Fitting a small helical binder to a SnoaL-like domain

A tyrosine lies on a strand of a SnoaL-like domain-containing protein from Roseobacter, offering its broad ring to a binder. Nearby, a phenylalanine and a proline extend the surface toward a charged loop. The starting design was a helical minibinder of 73 residues.

Target: MLRKTEIIQRWYEEVWVKGNSDMIDEIYRPAPENESLIPGGLINTTEARELATVFNSLITDQKIRVVHCVEQGEWLSALVEMYGFKAGTDKPVNMRWLTMVRLDGDVIVESYPAVDFLSLFEQLDQLPPDSFELMLSGTVFK

Starting binder: QTFEELAAIIRADEALKEPSYAPYQRYLLKLIAEYEAVEAAGEGGAEEKMAAILRRMQDVYELFLKVKELDDQ

Folding the sequences together gives this model.
Amino acid sequence: MLRKTEIIQRWYEEVWVKGNSDMIDEIYRPAPENESLIPGGLINTTEARELATVFNSLITDQKIRVVHCVEQGEWLSALVEMYGFKAGTDKPVNMRWLTMVRLDGDVIVESYPAVDFLSLFEQLDQLPPDSFELMLSGTVFK
Amino acid sequence: QTFEELAAIIRADEALKEPSYAPYQRYLLKLIAEYEAVEAAGEGGAEEKMAAILRRMQDVYELFLKVKELDDQ
């Protein structure tokens, strides 16, 4: 049986770094009634596969590291970092996020990532620079 | 930290010349060139653009140093 941090490191490495979508069903088995990425936070395996595919199309040469984690019972909460490049360019992108997961044995059965997508898409040039500051001052993007 | 100071640091950094870090070097040199072009054109808003480019140079260089530190472990 793997340690909880080893399970989440394997999840990121196989699926989000290597793009090995065949490993999704081995590592991640959420409750089947989940239908949405947001706001419930729990995604199904079809959604996970689609997001990993998009992630790997937008970012290249990525490295993902679990920086810190805390455990309680079946739960693990982790601070995670990613370093990579905007696909097709030399532009560096990086992000840190928090995640909270519940494990049943070696399998993730709940996952609640809190990801700064605003910063990510700003770095990917899909949002204007300083988008967060603009929105705090009242700007509405269409 | 001034543009001139940071540009000199970037140009002199031997680790940036290694193949493993080539994307960082290319991107930083591109930012330097963009800063110099905005300065030379002297159009309205140049000072604000130059400050933004310098901030980006600082952020990317620090990121490179962090990634290199992790690689060296």
């Amino acid at each position: 049986m793997l340690r909880k941090t080893e399970i989440i490191q394997r999840w990121y490495e196989e699926v989000w770094v290597k793009g090995n979508s065949d490993m999704i069903d081995e590592i991640y088995r959420p409750a089947p009634e989940n239908e949405s990425l947001i706001p419930g936070g729990l995604i199904n395996t079809t959604e996970a596969r689609e997001l990993a595919t998009v992630f790997n199309s937008l970012i290249t040469d990525q490295k993902i590291r679990v920086v810190h984690c805390v455990e309680q019972g079946e739960w693990l909460s982790a601070l995670v970092e990613m370093y990579g490049f905007k696909a097709g360019t030399d532009k560096p992108v990086n992000m840190r996020w928090l995640t909270m997961v519940r494990l049943d044995g070696d399998v993730i059965v709940e996952s609640y990532p809190a990801v700064d997508f605003l910063s990510l898409f700003e770095q990917l040039d899909q949002l204007p620079p300083d988008s967060f500051e603009l929105m705090l001052s009242g700007t509405v993007f269409k | 930290q001034t543009f001139e100071e940071l540009a000199a640091i970037i140009r002199a950094d031997e680790a940036l010349k290694e193949p493993s870090y080539a994307p960082y070097q290319r991107y930083l040199l591109k930012l330097i060139a963009e800063y110099e072009a905005v300065e030379a054109a002297g159009e309205g808003g140049a000072e604000e653009k130059m400050a933004a480019i310098l901030r980006r140079m600082q952020d990317v260089y620090e990121l490179f140093l962090k990634v290199k530190e992790l690689d060296d472990q």

All structures and outcomes here came from computation, and none was measured. The binder's second helix lay against the target's Phe85 and Asp90 to Pro92, while its third covered the target's Tyr83. Each candidate was built on the best design so far and carried forward only if it beat that design.

The first candidate changed binder Arg26 to Tyr, Arg56 to Glu and Leu70 to Val. Arg26 had formed a salt bridge with target Asp90, Arg56 had hydrogen-bonded to the backbone of target Pro92 near the like-charged Lys91, and Leu70 had touched target Tyr83. Predicted binding was greatly reduced. No reliable pose emerged, possibly because both arginines' polar contacts were given up.

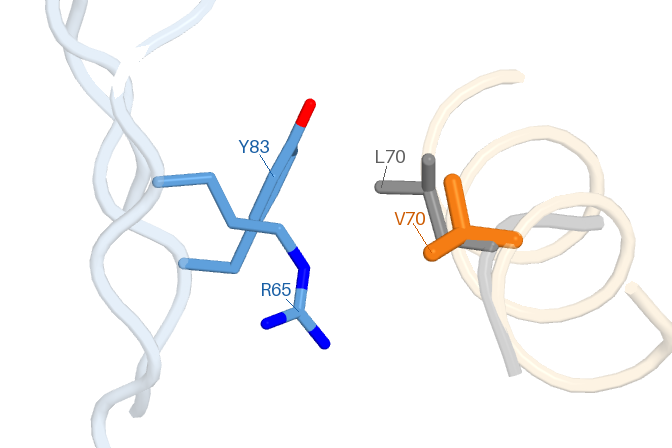
Leu70 to Val near target Arg65 and Tyr83, overlaid on the earlier pose, with old side chains gray, new ones orange and target residues blue. Each close-up shows one of several predicted models, with close polar atoms joined by dashes; a bond that most other predictions lack is treated as absent in the text.

Next came binder Arg56 to Phe and Leu70 to Trp, replacing the contacts with the target's Pro92 backbone and Tyr83. Predicted affinity fell. Trp70 rested on target Lys63 and Arg65, but Phe56 found no lasting partner. A phenyl ring cannot replace arginine's hydrogen bond, which may have contributed.

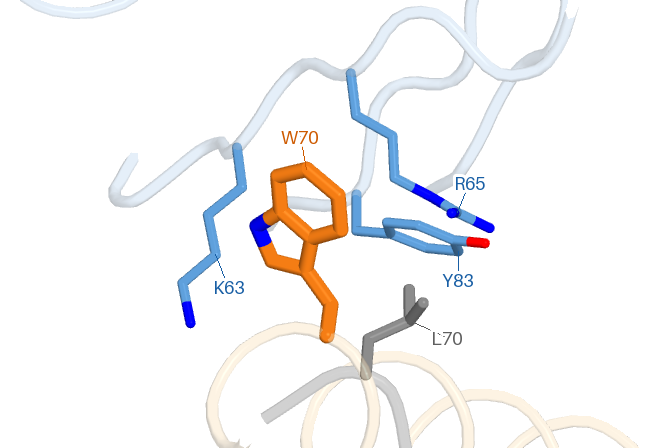
Leu70 to Trp with target Lys63, Arg65 and Tyr83.

Binder Arg26 to Lys, Tyr27 to Gln and Val67 to Ile altered the bridge to target Asp90, a ring lying across target Asp90, Lys91 and Pro92, and a contact with target Tyr83. The predicted effect was strongly negative, leaving the pose uncertain. Losing the ring was the least conservative change and a plausible cause.

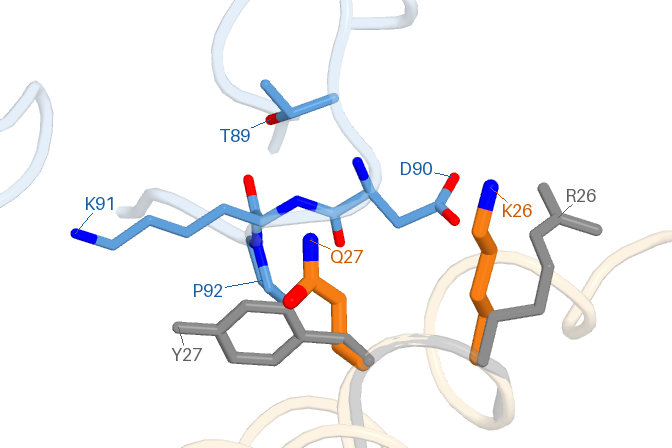
Tyr27 to Gln and Arg26 to Lys, overlaid on the earlier pose beside target Asp90, Lys91 and Pro92.

Binder Pro23, which touched target Phe85 and Asp90, became Tyr. With it came Arg56 to His, at the target's Pro92 backbone, and Asp71 to Glu, at a salt bridge with target Lys63. Predicted affinity dropped steeply. Without a dependable pose, the three effects could not be separated.

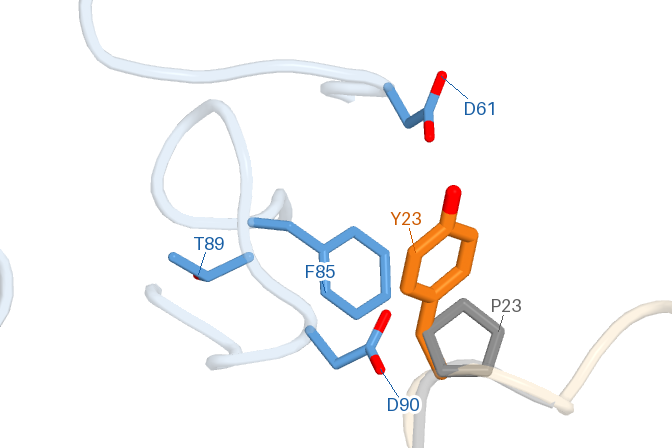
Pro23 to Tyr, overlaid on the earlier pose near target Asp61, Phe85 and Asp90.

Another candidate combined binder Pro23 to Tyr, Tyr27 to Glu and Arg56 to Gln, all at residues touching the target between Phe85 and Pro92. It was predicted to destabilize the complex severely. Its placement was unresolved, but glutamate would bring a negative charge close to target Asp90.

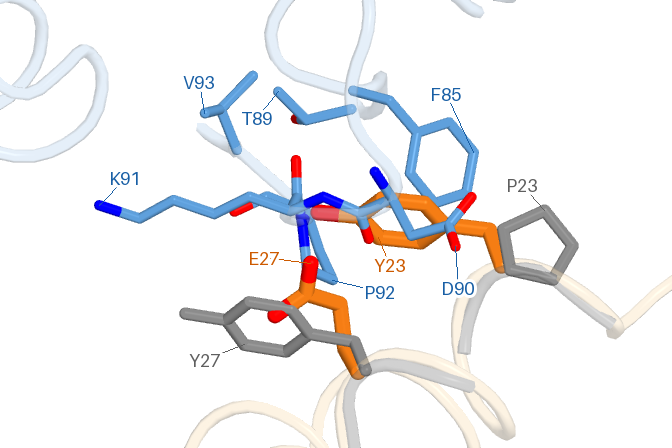
Pro23 to Tyr and Tyr27 to Glu, overlaid on the earlier pose by target Phe85, Asp90 and Pro92.

Binder Tyr24, which lay on target Phe85 and Pro92, became Arg, while two residues touching target Asp90 changed, Arg26 to Trp and Tyr27 to Trp. Predicted binding was much reduced, with no clear docking. Charge on a nonpolar patch, a missing salt bridge and extra bulk could each have mattered.

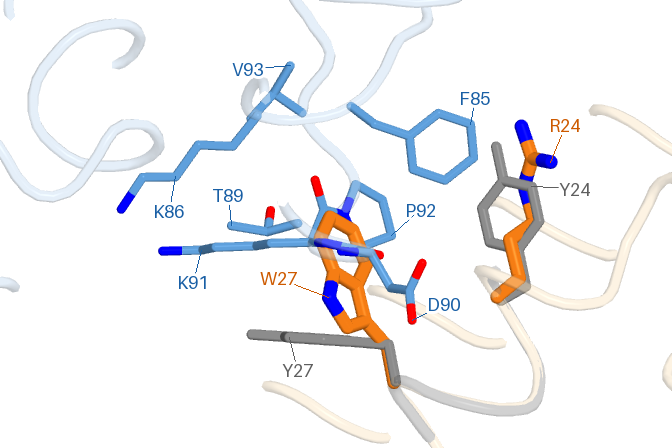
Tyr27 to Trp and Tyr24 to Arg, overlaid on the earlier pose by target Phe85, Asp90 and Pro92.

Binder Arg26 to Ser changed only the salt-bridge partner of target Asp90. This substitution was expected to reduce affinity sharply. The pose became unreliable, suggesting that a short, neutral side chain could not stand in for a long, positive one.

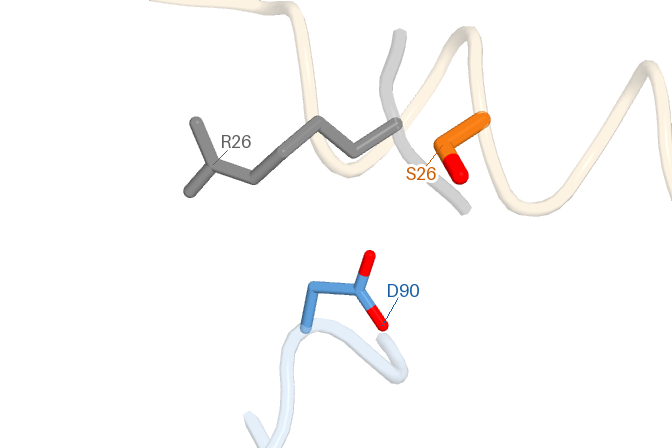
Arg26 to Ser with target Asp90.

Three binder residues touching target Tyr83 then changed together: Lys66 to Tyr, Val67 to Pro and Leu70 to Lys. The predicted effect was negative. The binder adopted a different pose, in which Tyr66 had no stable contact, Pro67 met target Arg65 and Lys70 grazed the target's Val67. Proline may have disturbed the helix, since it lacks a backbone hydrogen-bond donor.

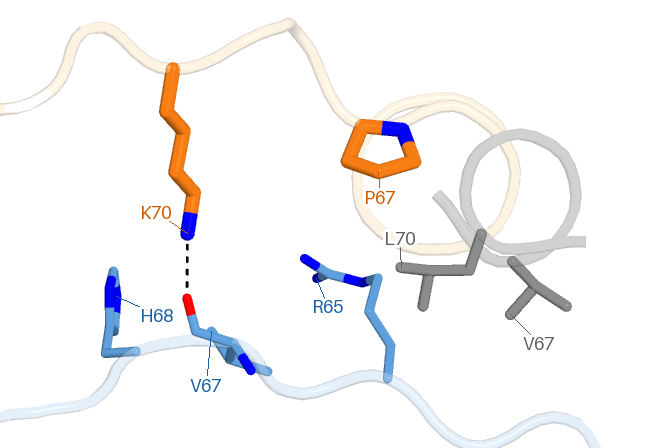
Leu70 to Lys and Val67 to Pro near target Arg65, Val67 and His68, with the old binder overlaid on the new pose.

Binder Pro23 to Trp put the largest side chain where proline had met target Phe85 and Asp90. Predicted affinity fell a long way. No convincing pose remained, perhaps because the rigid double ring crowded the target's loop.

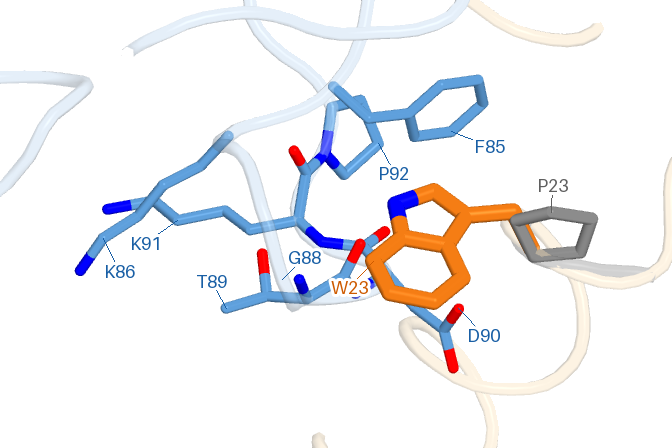
Pro23 to Trp, overlaid on the earlier pose near target Phe85, Asp90 and Pro92.

Binder Pro23 to Asp was paired with Arg56 to Gln, changing the contacts with target Phe85, Asp90 and the Pro92 backbone. The predicted loss of binding was large, and the pose was uncertain. Repulsion between the new aspartate and target Asp90 was one possible cause.

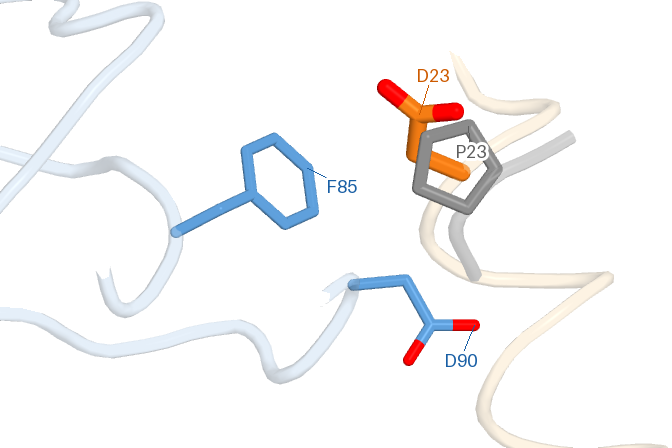
Pro23 to Asp with target Phe85 and Asp90.

Binder Tyr27 to Leu exchanged the ring over target Asp90, Lys91 and Pro92 for a branched hydrocarbon. Predicted binding was heavily reduced. The binder had no trustworthy placement, suggesting that hydrophobic character alone did not replace tyrosine's broad, flat face.

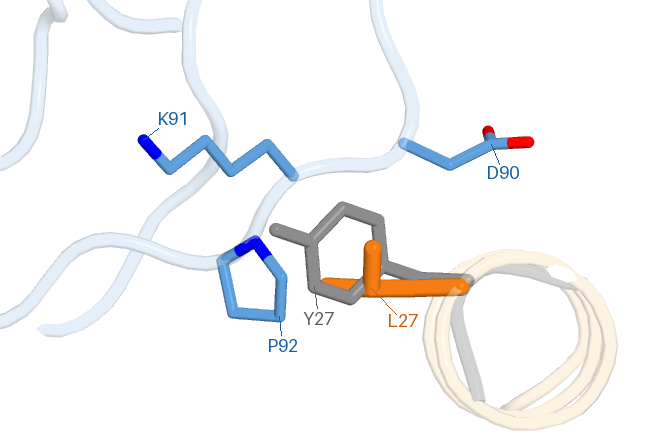
Tyr27 to Leu, overlaid on the earlier pose by target Asp90, Lys91 and Pro92.

The next candidate made binder Tyr24 to Arg, Leu63 to Lys and Leu70 to Val. Tyr24 had covered target Phe85 and Pro92, both leucines had touched target Tyr83, and Leu63 had also reached target Asn94. The complex was predicted to be far less stable. No pose could be trusted, though placing two charges against largely nonpolar surfaces was probably costly.

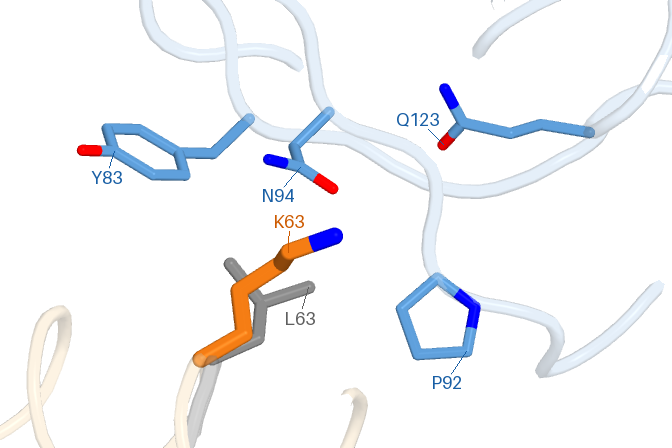
Leu63 to Lys, overlaid on the earlier pose near target Tyr83, Pro92 and Asn94.

Binder Arg56 to Asn, Leu63 to Phe and Asp71 to Asn changed the partners of the target's Pro92 backbone, Tyr83 and Asn94, and Lys63, respectively. The predicted effect was strongly negative. Neutralizing Asp71 would remove a salt bridge, but with the pose unresolved, the cause stayed open.

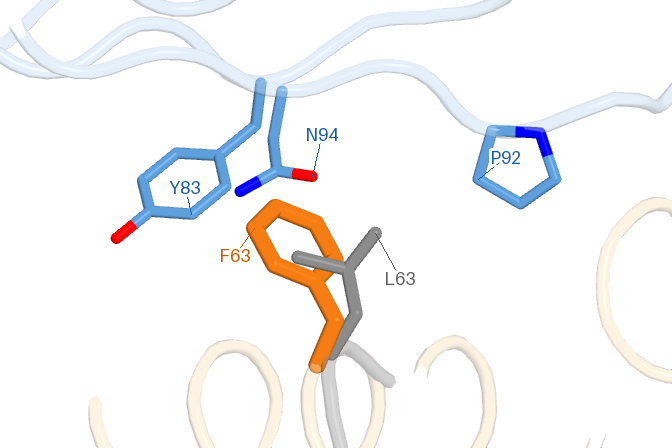
Leu63 to Phe, overlaid on the earlier pose near target Tyr83, Pro92 and Asn94.

Binder Pro23 to Lys placed a flexible, positive side chain at the contact with target Phe85 and Asp90. Predicted affinity rose sharply, making this the best design so far. Lys23 kept both contacts and added a salt bridge with target Asp61. Its slender chain apparently fitted where bulky rings had not, while its charge suited the acidic neighbors.

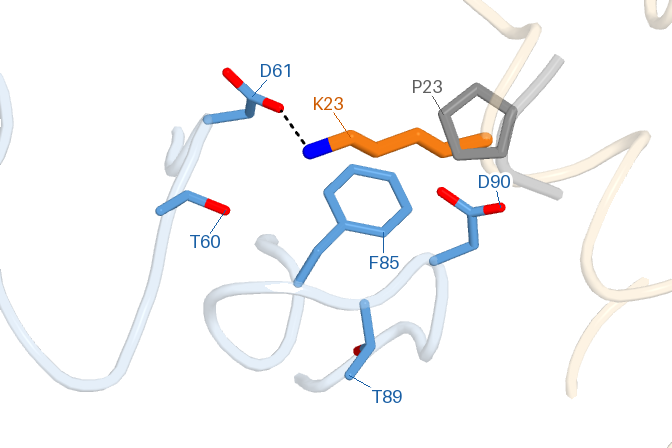
Pro23 to Lys with target Asp61, Phe85 and Asp90.

On that background, binder Tyr27 to Asp replaced the ring spanning target Asp90 to Pro92. Predicted binding was greatly reduced, and the pose lost definition. As with leucine, the missing ring probably mattered, here perhaps compounded by repulsion from target Asp90.

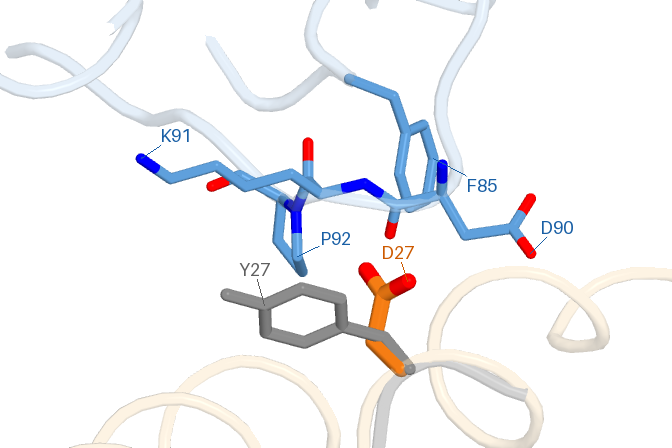
Tyr27 to Asp, overlaid on the earlier pose by target Asp90, Lys91 and Pro92.

Binder Lys23 to Pro and Arg26 to Lys changed the residues bridging to target Asp61 and Asp90, alongside Gly44 to Glu in a loop with no regular target contact. Predicted affinity fell steeply. Pro23 touched only Phe85, Lys26 merely brushed Asp90, and Glu44 found no partner. Losing both salt bridges was the likely reason.

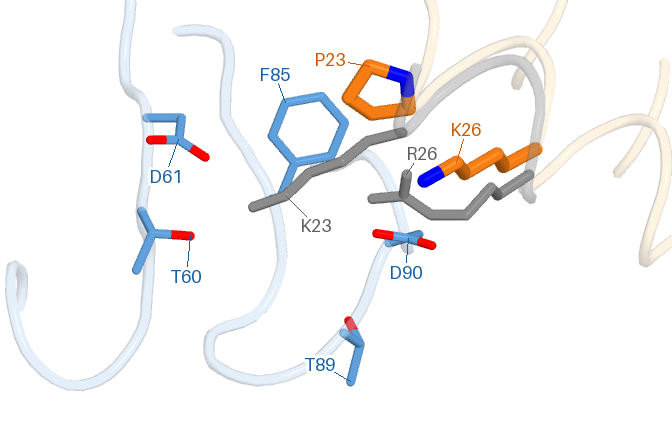
Lys23 to Pro and Arg26 to Lys with target Asp61, Phe85 and Asp90.

Binder Val60 to Ser and Leu63 to Met followed. Val60 had touched target Pro92, and Leu63 target Tyr83 and Asn94. The pair was expected to enhance affinity and was carried forward. Ser60 stayed on Pro92, while Met63 kept leucine's contacts and added Pro92 and Val93, perhaps because its unbranched chain could follow the surface. Binder Val67 also gained contact with target Lys63. Binder Arg56 no longer sat near the like-charged target Lys91, although binder Lys66 lost a salt bridge with target Glu81. Neither substitution was tested alone.

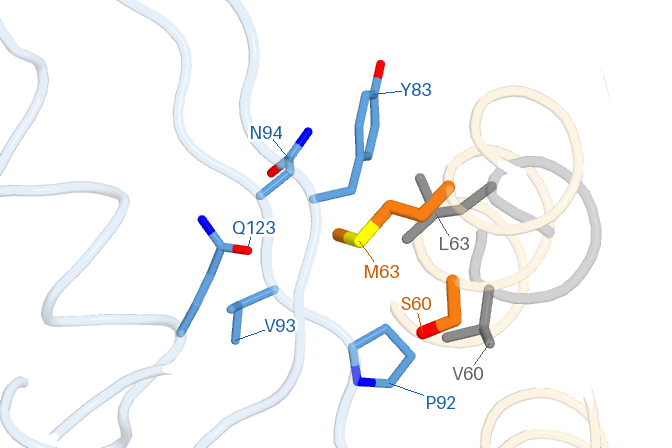
Leu63 to Met and Val60 to Ser with target Tyr83, Pro92, Val93 and Asn94.

Binder Tyr24 to Leu altered the ring resting on target Phe85 and Pro92. The substitution was predicted to destabilize the complex greatly. No reliable pose was found, suggesting that these target rings favored an aromatic partner.

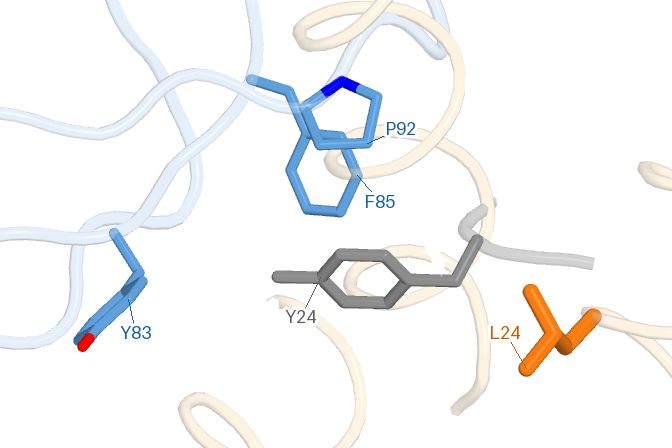
Tyr24 to Leu, overlaid on the earlier pose near target Tyr83, Phe85 and Pro92.

Binder Glu18 to Arg, Arg26 to Lys and Leu70 to Trp came together. Glu18 had no persistent target contact, Arg26 bridged to target Asp90, and Leu70 by now touched target Arg65 and Tyr83. Predicted binding was improved, and all three were kept. Arg18 still had no steady partner, Lys26 preserved the bridge, and Trp70 spread across target Lys63, Arg65, Glu81 and Tyr83. That wider coverage may have helped, but Trp70 and Lys26 had both appeared in losing candidates, so their value may depend on the surrounding residues.

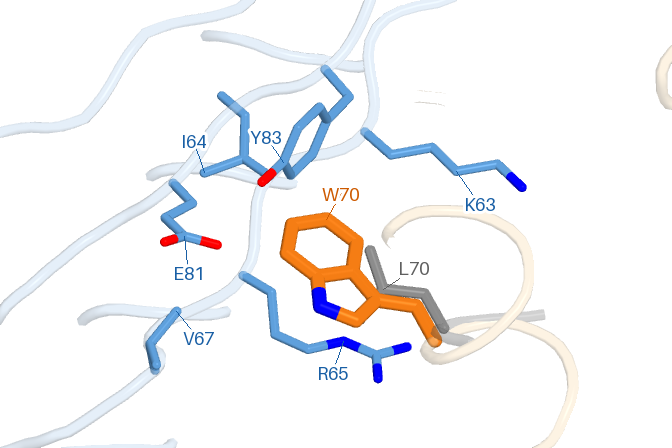
Leu70 to Trp with target Lys63, Arg65, Glu81 and Tyr83.

This last candidate was the best overall, with a confidently modelled interface and far better predicted binding than the start. It carried Glu18 to Arg, Pro23 to Lys, Arg26 to Lys, Val60 to Ser, Leu63 to Met and Leu70 to Trp.

Final binder: QTFEELAAIIRADEALKRPSYAKYQKYLLKLIAEYEAVEAAGEGGAEEKMAAILRRMQDSYEMFLKVKEWDDQ

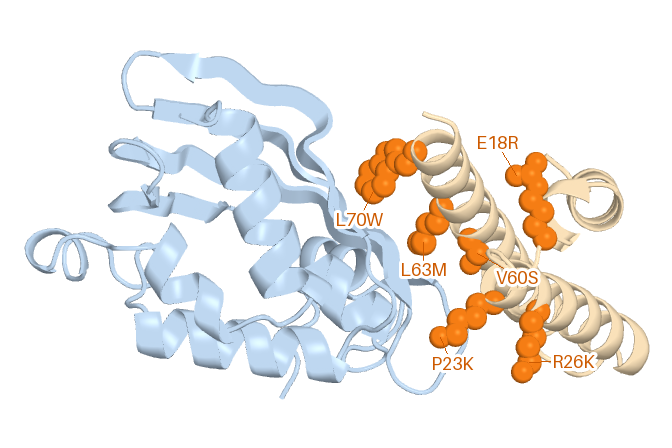
The final complex, with the target pale blue, the binder pale orange and side chains changed from the start as orange spheres.

For this target, the predictions favored long, positive side chains at binder positions 23 and 26, facing target Asp61 and Asp90, with Lys23 the clearest individual gain. They favored keeping binder Tyr24 and Tyr27 over the target's Phe85 and Pro92 region. Around target Tyr83, the preferred combination was a flexible binder Met63 and a broad Trp70, supported by Lys66 and Val67, with Ser60 on target Pro92. Binder Asp71 and Arg55 added salt bridges to target Lys63 and Asp130 in the final model.

The predictions argued against tryptophan at binder position 23, a short neutral residue at 26, and trading either tyrosine for leucine. Acids near target Asp90, proline within the third helix and replacements for binder Arg56 also fared poorly, though mostly alongside other substitutions, so those cautions are less certain.